Q: The target here is a 4'-phosphopantetheinyl transferase superfamily protein from Brotocaccenecus cirricatena, a relative of the enzymes that load a phosphopantetheine arm onto carrier proteins. The binder is a minibinder of 77 residues. These are the two starting chains.

Target sequence: MASDCYFNISHSHGLVACAVSDVPVGIDVEKIRPVPPRLMGILSPQERESVRCDADFFRLWTLKEALIKCRGGVLGQIRHVHFDLSGSSIICSVPGYSFSLLPAPAGYAAALCWENIEEATESEEQNEHF

Starting design: MNWRLIVLDRGREVFSLEGREPLTLEIIDRFLAETFARIDPDRIITVVLPVPADPPGEALVEEAIELIKRYLRAHRQ

Computed backbone of the complex, before any changes:
Amino acid sequence: MASDCYFNISHSHGLVACAVSDVPVGIDVEKIRPVPPRLMGILSPQERESVRCDADFFRLWTLKEALIKCRGGVLGQIRHVHFDLSGSSIICSVPGYSFSLLPAPAGYAAALCWENIEEATESEEQNEHF
Amino acid sequence: MNWRLIVLDRGREVFSLEGREPLTLEIIDRFLAETFARIDPDRIITVVLPVPADPPGEALVEEAIELIKRYLRAHRQ
């Protein structure tokens, strides 16, 4: 069977990124800049507490945008999506997706999202016969 | 100008190409040819094209996307 081909592109202030995958994929890149106050409302209260600089905001922003693009661009309830970056891995409140904060040139944030095939087909109550 | 073309596999750099000459579609095409020859496209591949901020970069973005599509079609056949 021919493999599916998904791609997604993002660009910001002279940086361009394109992700290509056999699963749904989303990518977002942003130049780090002073955060417009109105955009802070997109973050959950817990996320807002974790923002200590503009870079922290854009890491969260790019993760949220990458998720939206991965899901097909639906503008659902982005405010109800929560990311926890306090540990060594990226934790997202929406199941079924994986994320990576990408290396990017100084002054940029970049995030990648892709759909998990195995997690999308199983519920947590049925994990490995527990 | 300084440019760096990067291939990432789930955020981890696999290889890259950099230079100081003007970035051209020929350079991108050769980079993509090496990418698809070295990396299984059934994996999650991220190609980062850091292009100049001013007008030439947007034209290169569109052409790079078209080249990616051509490589993907050739690989699937």
């Amino acid at each position: 069977m021919a493999s599916d081909c998904y791609f997604n592109i993002s660009h910001s202030h002279g940086l361009v990124a394109c992700a290509v995958s056999d699963v749904p994929v989303g990518i977002d890149v942003e130049k780090i800049r002073p955060v417009p106050p109105r955009l802070m409302g997109i973050l959950s209260p817990q996320e807002r507490e974790s923002v200590r600089c503009d870079a922290d905001f854009f890491r969260l922003w790019t993760l949220k945008e990458a998720l939206i693009k991965c899901r097909g661009g639906v503008l659902g309830q982005i405010r109800h999506v929560h990311f926890d970056l306090s540990g060594s891995s990226i934790i997202c409140s929406v199941p079924g997706y994986s994320f990576s904060l990408l290396p990017a040139p100084a002054g940029y944030a970049a995030a990648l999202c892709w759909e998990n095939i195995e997690e999308a087909t199983e519920s947590e109550e049925q994990n490995e016969h527990f | 100008m300084n440019w760096r073309l990067i291939v990432l596999d789930r955020g981890r750099e696999v290889f890259s190409l950099e230079g100081r000459e003007p970035l051209t579609l020929e350079i991108i095409d050769r980079f993509l040819a090496e990418t698809f020859a070295r990396i299984d496209p059934d994996r999650i591949i991220t190609v980062v094209l850091p292009v100049p901020a001013d007008p030439p970069g947007e034209a290169l973005v569109e052409e790079a996307i078209e080249l990616i599509k051509r490589y993907l079609r050739a690989h699937r056949q």

How does the starting design sit on the target?

A: First, a caution: all the structures and binding outcomes discussed here come from a structure prediction model, and no assay has tested them. In the model, the binder's third strand lies alongside a target strand. Backbone hydrogen bonds link binder Ile45, Val47, Leu49 and Val51 to target Val20, Cys18, Val16 and Gly14. The binder's second helix adds side chains: Val61 on target Val16, Ile65 on Ile9, Ile68 on Cys18, Lys69 on Phe7 and Leu72 on Val20. At the other edge, binder Leu8 rests on target Leu102 and Pro103, Arg10 on Trp114, and Ile44 on Ser21, Val23 and Trp114. One awkward spot is binder Asp42, which sits near target Asp22, an acid beside an acid. This design is the first incumbent.

Q: Take V47F/I65Y. Val47 bonds through its backbone to target Cys18, and Ile65 packs against target Ile9. True or false: this mutant would outperform the incumbent in binding the target.

A: False; it is predicted to underperform. The model gives no placement reliable enough to read new contacts for Phe47 or Tyr65. Both aromatic side chains are bulkier than those they replace, so crowding is a possible reason, but the pair can't be separated. The starting design remains the incumbent.

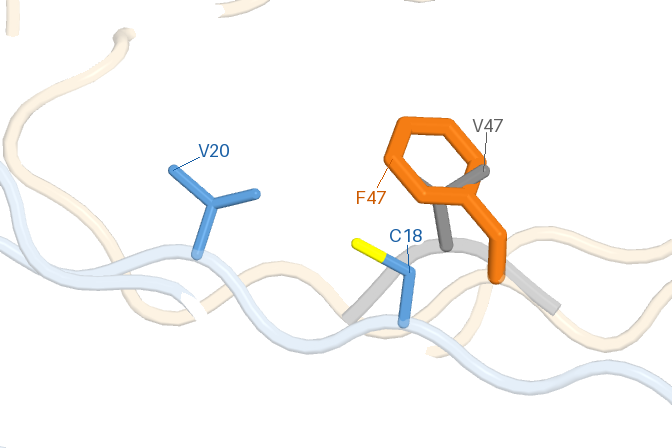
Close-up of V47F near target Cys18 and Val20, with the old side chain in gray, the new one in orange and the target's residues in blue. The close-ups each come from a single predicted structure, whose polar contacts are dashed; the description keeps to bonds found in a majority of the models.

Q: Next is V47K/A53S/L72K. Val47 has its backbone bond to target Cys18, Ala53 lightly meets target His13 and Gly14, and Leu72 sits on target Val20. If this mutant were adopted, would it be worth keeping for binding purposes?

A: No, predicted binding declines sharply with it. None of the three new residues has a position that can be trusted. Two of the substitutions put a charged lysine where an oily side chain was, which probably suits a largely hydrophobic surface poorly. The incumbent is unchanged.

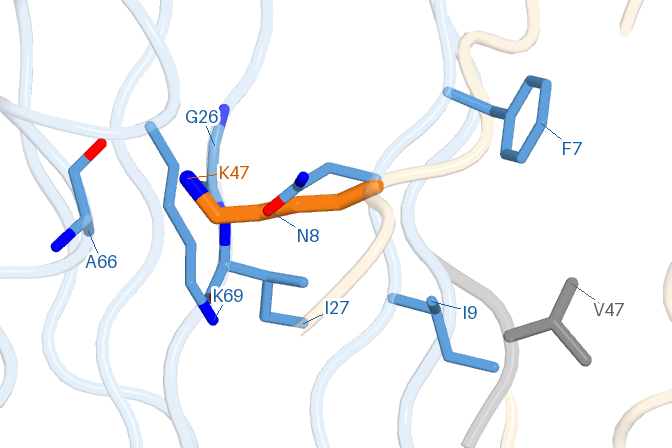
Close-up of V47K, laid onto the earlier design's pose, with target Phe7, Ile9, Ile27 and Lys69 among the residues drawn.

Q: What about L8R/V51W? Leu8 packs on target Leu102 and Pro103, while Val51 touches target Val16 and bonds through its backbone to Gly14. Is binding to the target tightened or loosened?

A: Loosened, and by a wide margin, according to the prediction. The interface is too uncertain to say where Arg8 or Trp51 goes. L8R trades an oily contact for a charge and V51W adds a great deal of bulk; either could contribute, and this mutant can't say which. The incumbent stays.

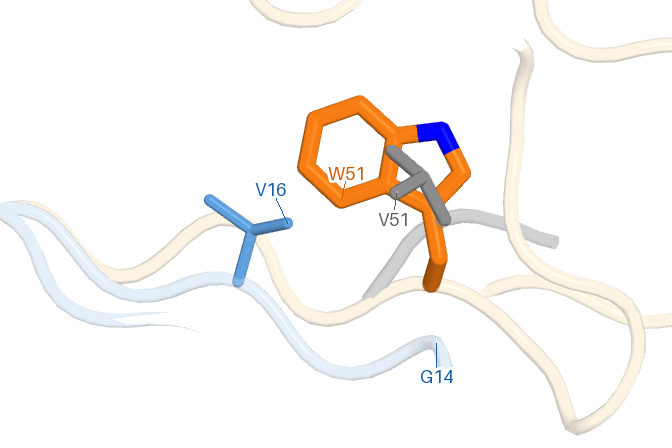
Close-up of V51W, laid onto the earlier design's pose, with target Gly14 and Val16.

Q: Now L8M/G11K. Leu8 covers target Leu102 and Pro103, and Gly11 lightly touches Ser100 and the same two residues. Does this mutant compromise binding relative to the incumbent?

A: No, it is predicted to match it. Met8 still packs on target Pro103, and Lys11 makes only light contact with Phe99 and Ser100. Methionine is also hydrophobic and close to leucine in size, which may be why so little changes. A tie replaces nothing, so the starting design carries on.

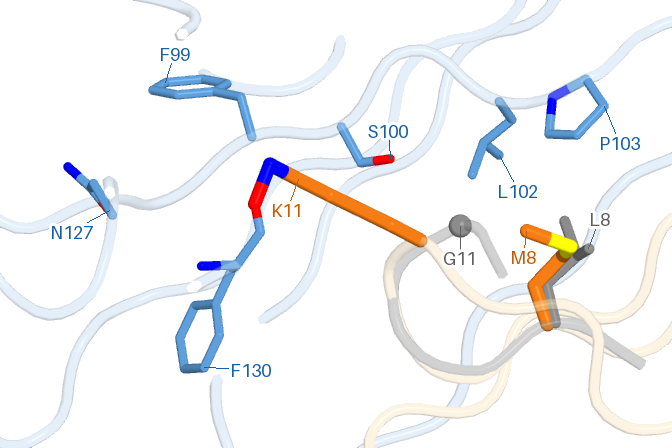
Close-up of L8M and G11K, with target Phe99, Ser100, Leu102 and Pro103 among the residues drawn.

Q: Then V47R/K69Y/R76S. Val47 pairs by backbone with target Cys18, Lys69 lies on target Phe7, and Arg76 brushes target Ala2 and Cys5. Briefly: this mutant and binding?

A: Impairs it, badly, in the prediction. No dependable contacts can be listed for the three new residues. Arginine at 47 is large and charged where valine was small and oily, a plausible source of trouble, though the other two substitutions may share the blame. The incumbent holds.

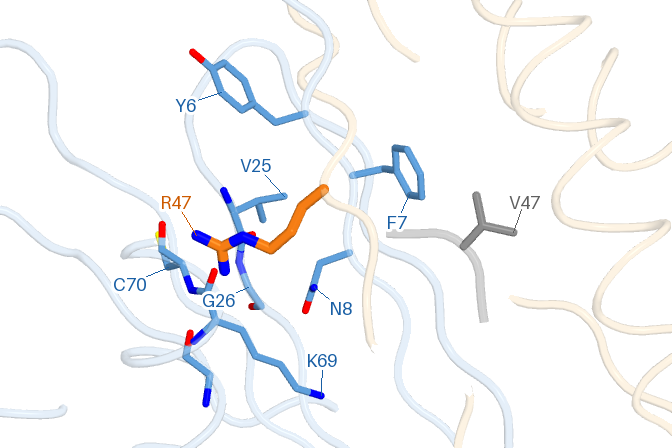
Close-up of V47R, laid onto the earlier design's pose, with target Phe7, Val25, Lys69 and Cys70 among the residues drawn.

Q: Consider I44S/V47E/V51Q. Ile44 packs on target Ser21, Val23 and Trp114; Val47 and Val51 make backbone bonds to target Cys18 and Gly14, and Val51 also touches Val16. True or false: this mutant would outperform the incumbent.

A: False; the model expects it to underperform. It does not place the new side chains with any certainty. All three substitutions replace hydrophobic residues with polar or charged ones, so lost oily contact is the likely theme, with no way to divide it among them. The starting design is still the one to beat.

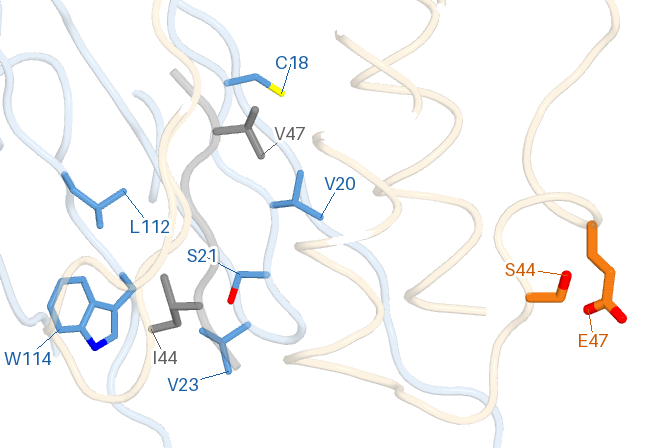
Close-up of I44S and V47E, laid onto the earlier design's pose, with target Cys18, Val20, Val23 and Trp114 among the residues drawn.

Q: And L49D/V61P/I65E? Leu49 bonds by backbone to target Val16, Val61 packs on that same valine, and Ile65 packs on target Ile9. If this were adopted, would it be worth keeping?

A: No, binding is predicted to decline greatly. The new residues can't be located well enough to describe their contacts. Proline tends to break helices, and position 61 is in one; the two acids also replace oily side chains. Any of these could matter, and the incumbent remains.

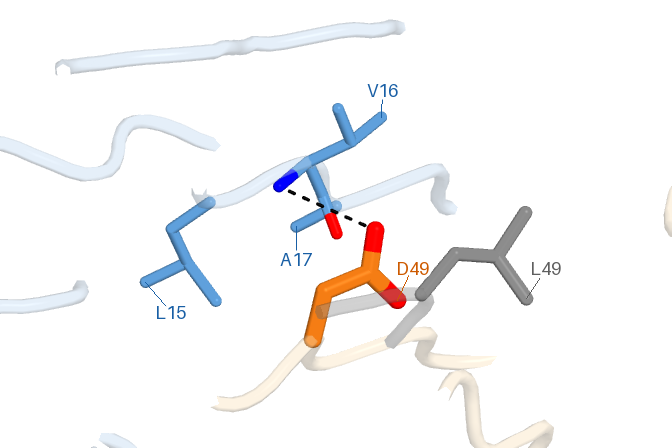
Close-up of L49D with target Leu15, Val16 and Ala17.

Q: Next, L8A/L49F/V51K. Leu8 rests on target Leu102 and Pro103, Leu49 has its backbone bond to target Val16, and Val51 has one to Gly14 plus contact with Val16. Is binding tightened or loosened?

A: Loosened, by the model's reckoning. Ala8 only grazes target Leu102 and Pro103, as might be expected of a much smaller side chain. Yet Phe49 and Lys51 keep their backbone bonds and both pack on target Val16. Elsewhere, binder Glu13 gains Pro103 and Val48 gains Leu15 and Ala17, while Ile68 loses Cys18. The contacts explain the decline only in part. The incumbent stays.

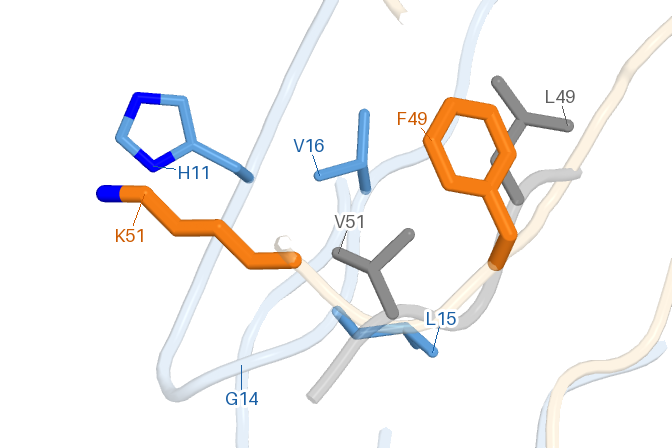
Close-up of L49F and V51K with target His11, Gly14, Leu15 and Val16.

Q: Now V47R/V61P/I65L. Val47 has the backbone bond to target Cys18, Val61 packs on target Val16, and Ile65 packs on target Ile9. Does this mutant compromise binding relative to the incumbent?

A: Yes, it is predicted to compromise it heavily. Again no contacts can be read with confidence. I65L is a mild change on paper, so the helix-breaking proline and the charged arginine look like likelier causes, though nothing here isolates them. The starting design continues.

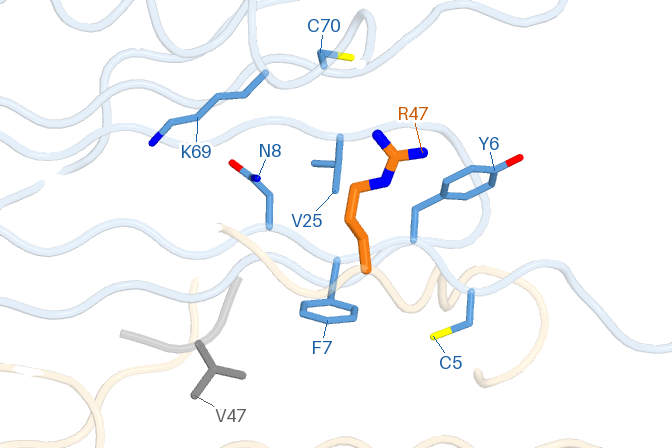
Close-up of V47R, laid onto the earlier design's pose, with target Cys5, Phe7, Val25 and Lys69 among the residues drawn.

Q: Try I44E/V51A/K69R. Ile44 packs on target Ser21, Val23 and Trp114, Val51 bonds by backbone to Gly14 and touches Val16, and Lys69 lies on Phe7. Briefly: this mutant and binding?

A: Impairs it, the model predicts. Glu44 hydrogen-bonds to target Ser21 and still meets Trp114, but it sits near Asp22, where like charges probably repel. Ala51 packs on Gly14 without the backbone bond, and Arg69 makes only faint contact with Ile9. Binder Arg76 does gain a hydrogen bond to the backbone of target Cys5. The incumbent is kept.

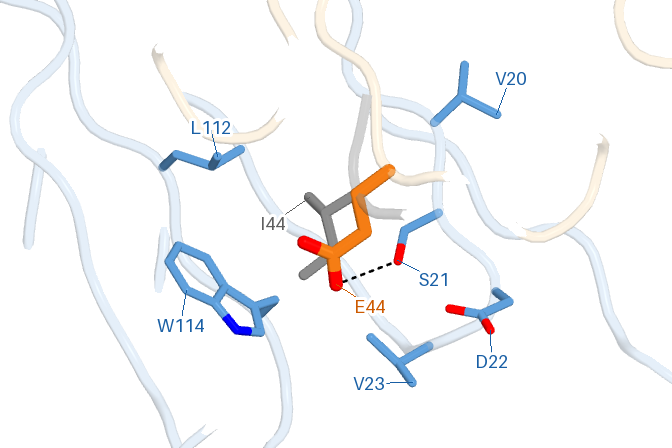
Close-up of I44E with target Ser21, Asp22, Val23 and Trp114 among the residues drawn.

Q: Next, T46I/P50K/V51I. Thr46 lightly touches target Cys18, Ala19, Ile27, Leu102 and Leu112; Pro50 lightly touches Gly14, Leu15 and Val16; Val51 bonds by backbone to Gly14 and packs on Val16. True or false: this mutant would outperform the incumbent.

A: True, and by a large predicted margin. Ile46 now packs on target Ala19, Ile27, Leu102 and Leu112, and Lys50 on Leu15, Pro105 and Tyr108. Ile51 keeps the backbone bond but no longer packs on Val16. Binder Phe36, Ile44 and Val48 also gain Val20, Leu112 and Leu15 respectively. An oily side chain among oily neighbors at 46 is a likely contributor, though the three changes come as a set. All three carry forward in the new incumbent.

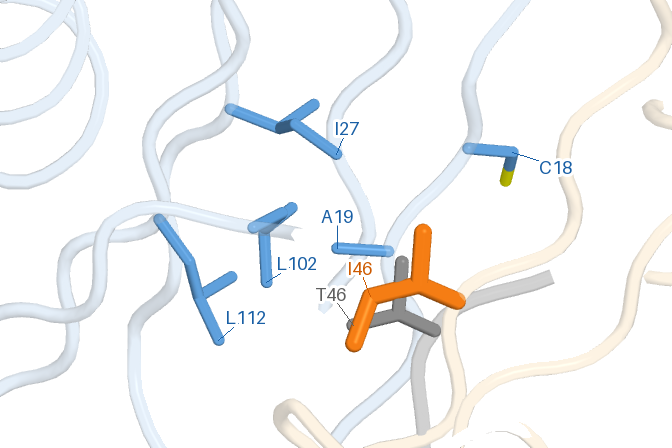
Close-up of T46I with target Cys18, Ala19, Ile27, Leu102 and Leu112.

Q: On that new incumbent, take L8F/V48Y/I51L. Leu8 packs on target Pro103, Val48 on target Leu15, and Ile51 bonds by backbone to Gly14. If this were adopted, would it be worth keeping?

A: No, predicted binding declines with it. Oddly, the new side chains touch plenty. Phe8 stays on target Pro103, Leu51 keeps its bond and packs on Gly14, and Tyr48 reaches Leu15, Ala17, Pro103, Ala104 and Pro105, with a hydrogen bond to the backbone of Pro103. Binder Arg10 loses Trp114, but the contacts don't really account for the result. The incumbent keeps its place.

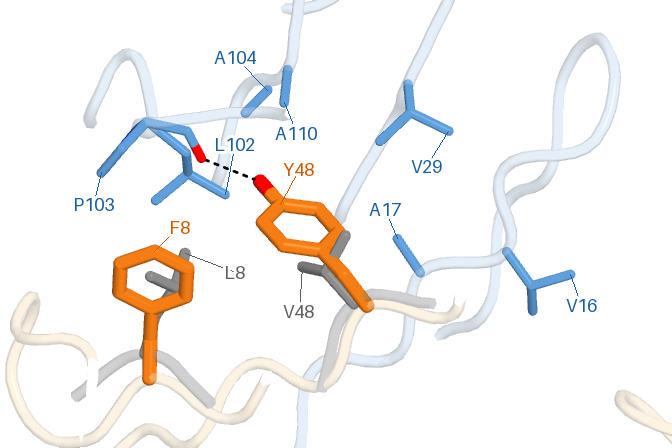
Close-up of L8F and V48Y with target Ala17, Leu102, Pro103 and Ala104 among the residues drawn.

Q: What of K50R/I51D? Lys50 packs on target Leu15, Pro105 and Tyr108, and Ile51 has its backbone bond to Gly14. Is binding tightened or loosened?

A: Seemingly neither; the prediction has them level. The binder settles in a different pose, with Arg50 making a backbone bond to target Val16 and Asp51 only skimming Gly14 and Leu15. Because the pose shifts, the tie says little about either substitution alone. The incumbent is retained.

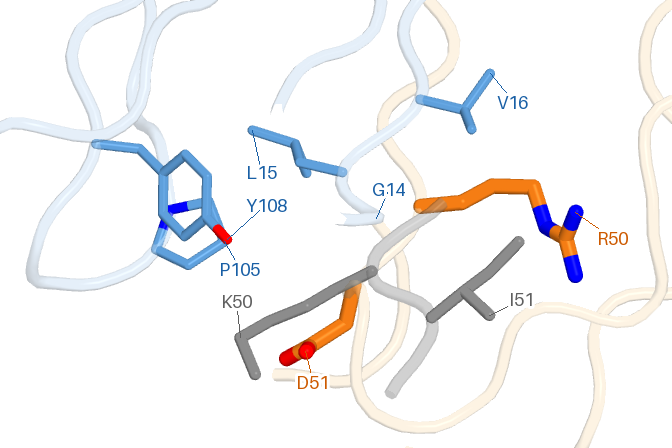
Close-up of K50R and I51D with target Gly14, Leu15, Val16, Pro105 and Tyr108.

Q: Now L8H/D42E. Leu8 packs on target Pro103, and Asp42 sits near target Asp22, which has the same charge. Does this mutant compromise binding relative to the incumbent?

A: Yes, it is predicted to compromise it. His8 has only marginal contact with target Pro103, perhaps because histidine is more polar than leucine. Glu42 remains an acid close to Asp22, so that clash of charge is not relieved. The incumbent survives.

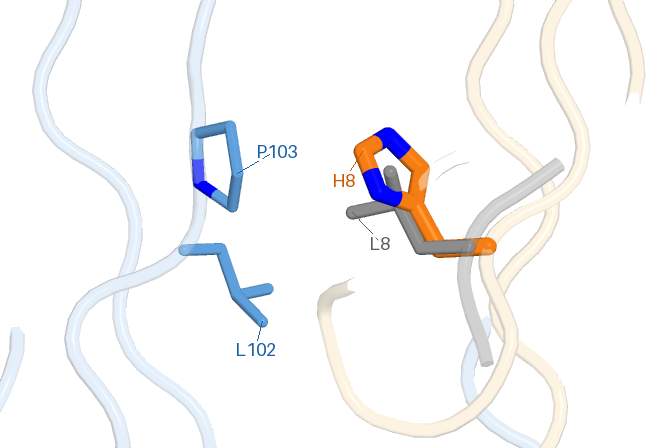
Close-up of L8H with target Leu102 and Pro103.

Q: Then K69V/R76W. Lys69 packs on target Ile9, and Arg76 on target Cys5. Briefly: this mutant and binding?

A: No effect, as far as the model can tell. Val69 makes weaker contact with target Ile9, as a shorter side chain might, while Trp76 packs on both Cys5 and Val20. Binder Phe36 gives up its own contact with Val20, so gains and losses may offset. The incumbent is unchanged.

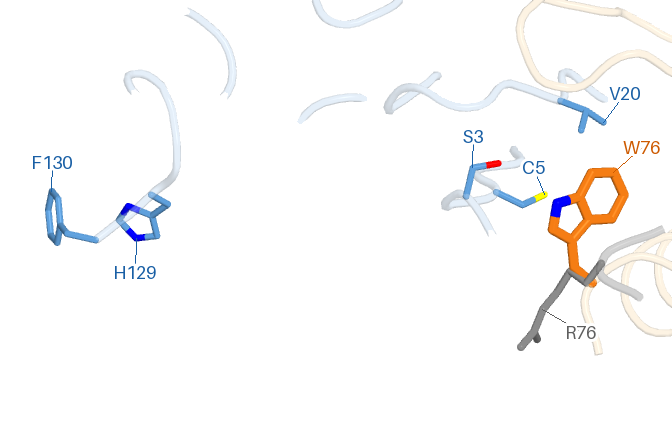
Close-up of R76W with target Ser3, Cys5, Val20, His129 and Phe130.

Q: Next, V47I/H75M. Val47 bonds by backbone to target Cys18, and His75 has slight contact with target Cys5. True or false: this mutant would outperform the incumbent.

A: True, it is predicted to outperform it clearly. Ile47 keeps the backbone bond, and Met75 now packs on target Cys5, a contact that a flexible, oily side chain plausibly favors. Binder Phe36 loses Val20. Which substitution matters more is unresolved, and both carry forward in the new incumbent.

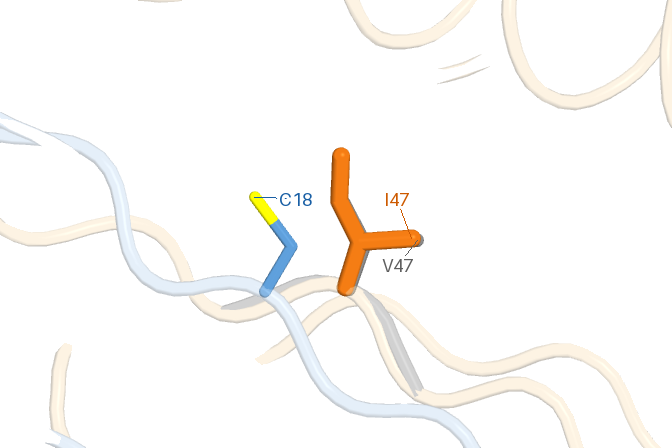
Close-up of V47I with target Cys18.

Q: On this incumbent, consider A53D/L72V. Ala53 has no steady contact with the target, and Leu72 packs on target Phe7 and Val20. If this were adopted, would it be worth keeping?

A: Not especially; predicted binding barely changes. Asp53 picks up target His13. Val72 holds Phe7 but lets go of Val20, consistent with its smaller size, while binder Phe36 takes up Val20. The incumbent stays as it is.

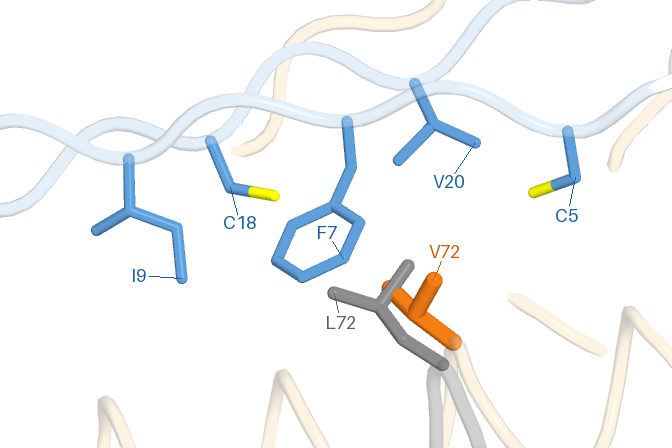
Close-up of L72V with target Phe7, Ile9, Cys18 and Val20 among the residues drawn.

Q: Which design stands at the end?

A: The best is the starting design plus T46I, V47I, P50K, V51I and H75M, and it is predicted to bind far better than the start.

Final design: MNWRLIVLDRGREVFSLEGREPLTLEIIDRFLAETFARIDPDRIIIIVLKIPADPPGEALVEEAIELIKRYLRAMRQ

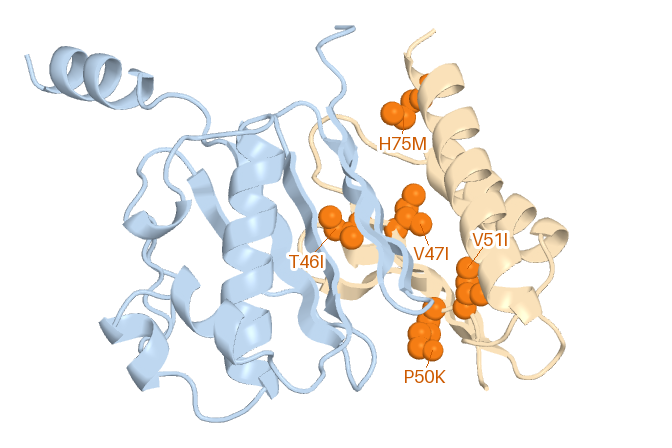
The whole final complex, with the target in pale blue, the binder in pale orange and the side chains that differ from the start as orange spheres.

Q: So what does this target want from a binder?

A: The predictions favor a strand laid along target residues Gly14 to Val20, with backbone bonds from binder positions 45, 47, 49 and 51. Position 46 appears to want an oily side chain, such as isoleucine, among Ala19, Ile27, Leu102 and Leu112. At 47, isoleucine is in the best design, while every mutant with phenylalanine, lysine, arginine or glutamate there does worse, always alongside other changes. Lysine at 50 reaches Leu15, Pro105 and Tyr108.

Position 8 favors leucine or methionine against Pro103; mutants with arginine, alanine, phenylalanine or histidine there all fall behind, again in company. Ile44 is better left oily, since serine and glutamate both appear in weaker mutants.

On the helix, hydrophobic residues at 61, 65, 68 and 72 face the target, and methionine at 75 adds Cys5. Valine is tolerated at 72, but lysine appears only in a much weaker mutant. Proline at 61 is best avoided, as both mutants carrying it fare far worse.

Some points stay open. Position 51 gives no simple rule: isoleucine is in the best design, yet aspartate appears in a tie. Asp42 still faces target Asp22, and a neutral or basic residue there is untested.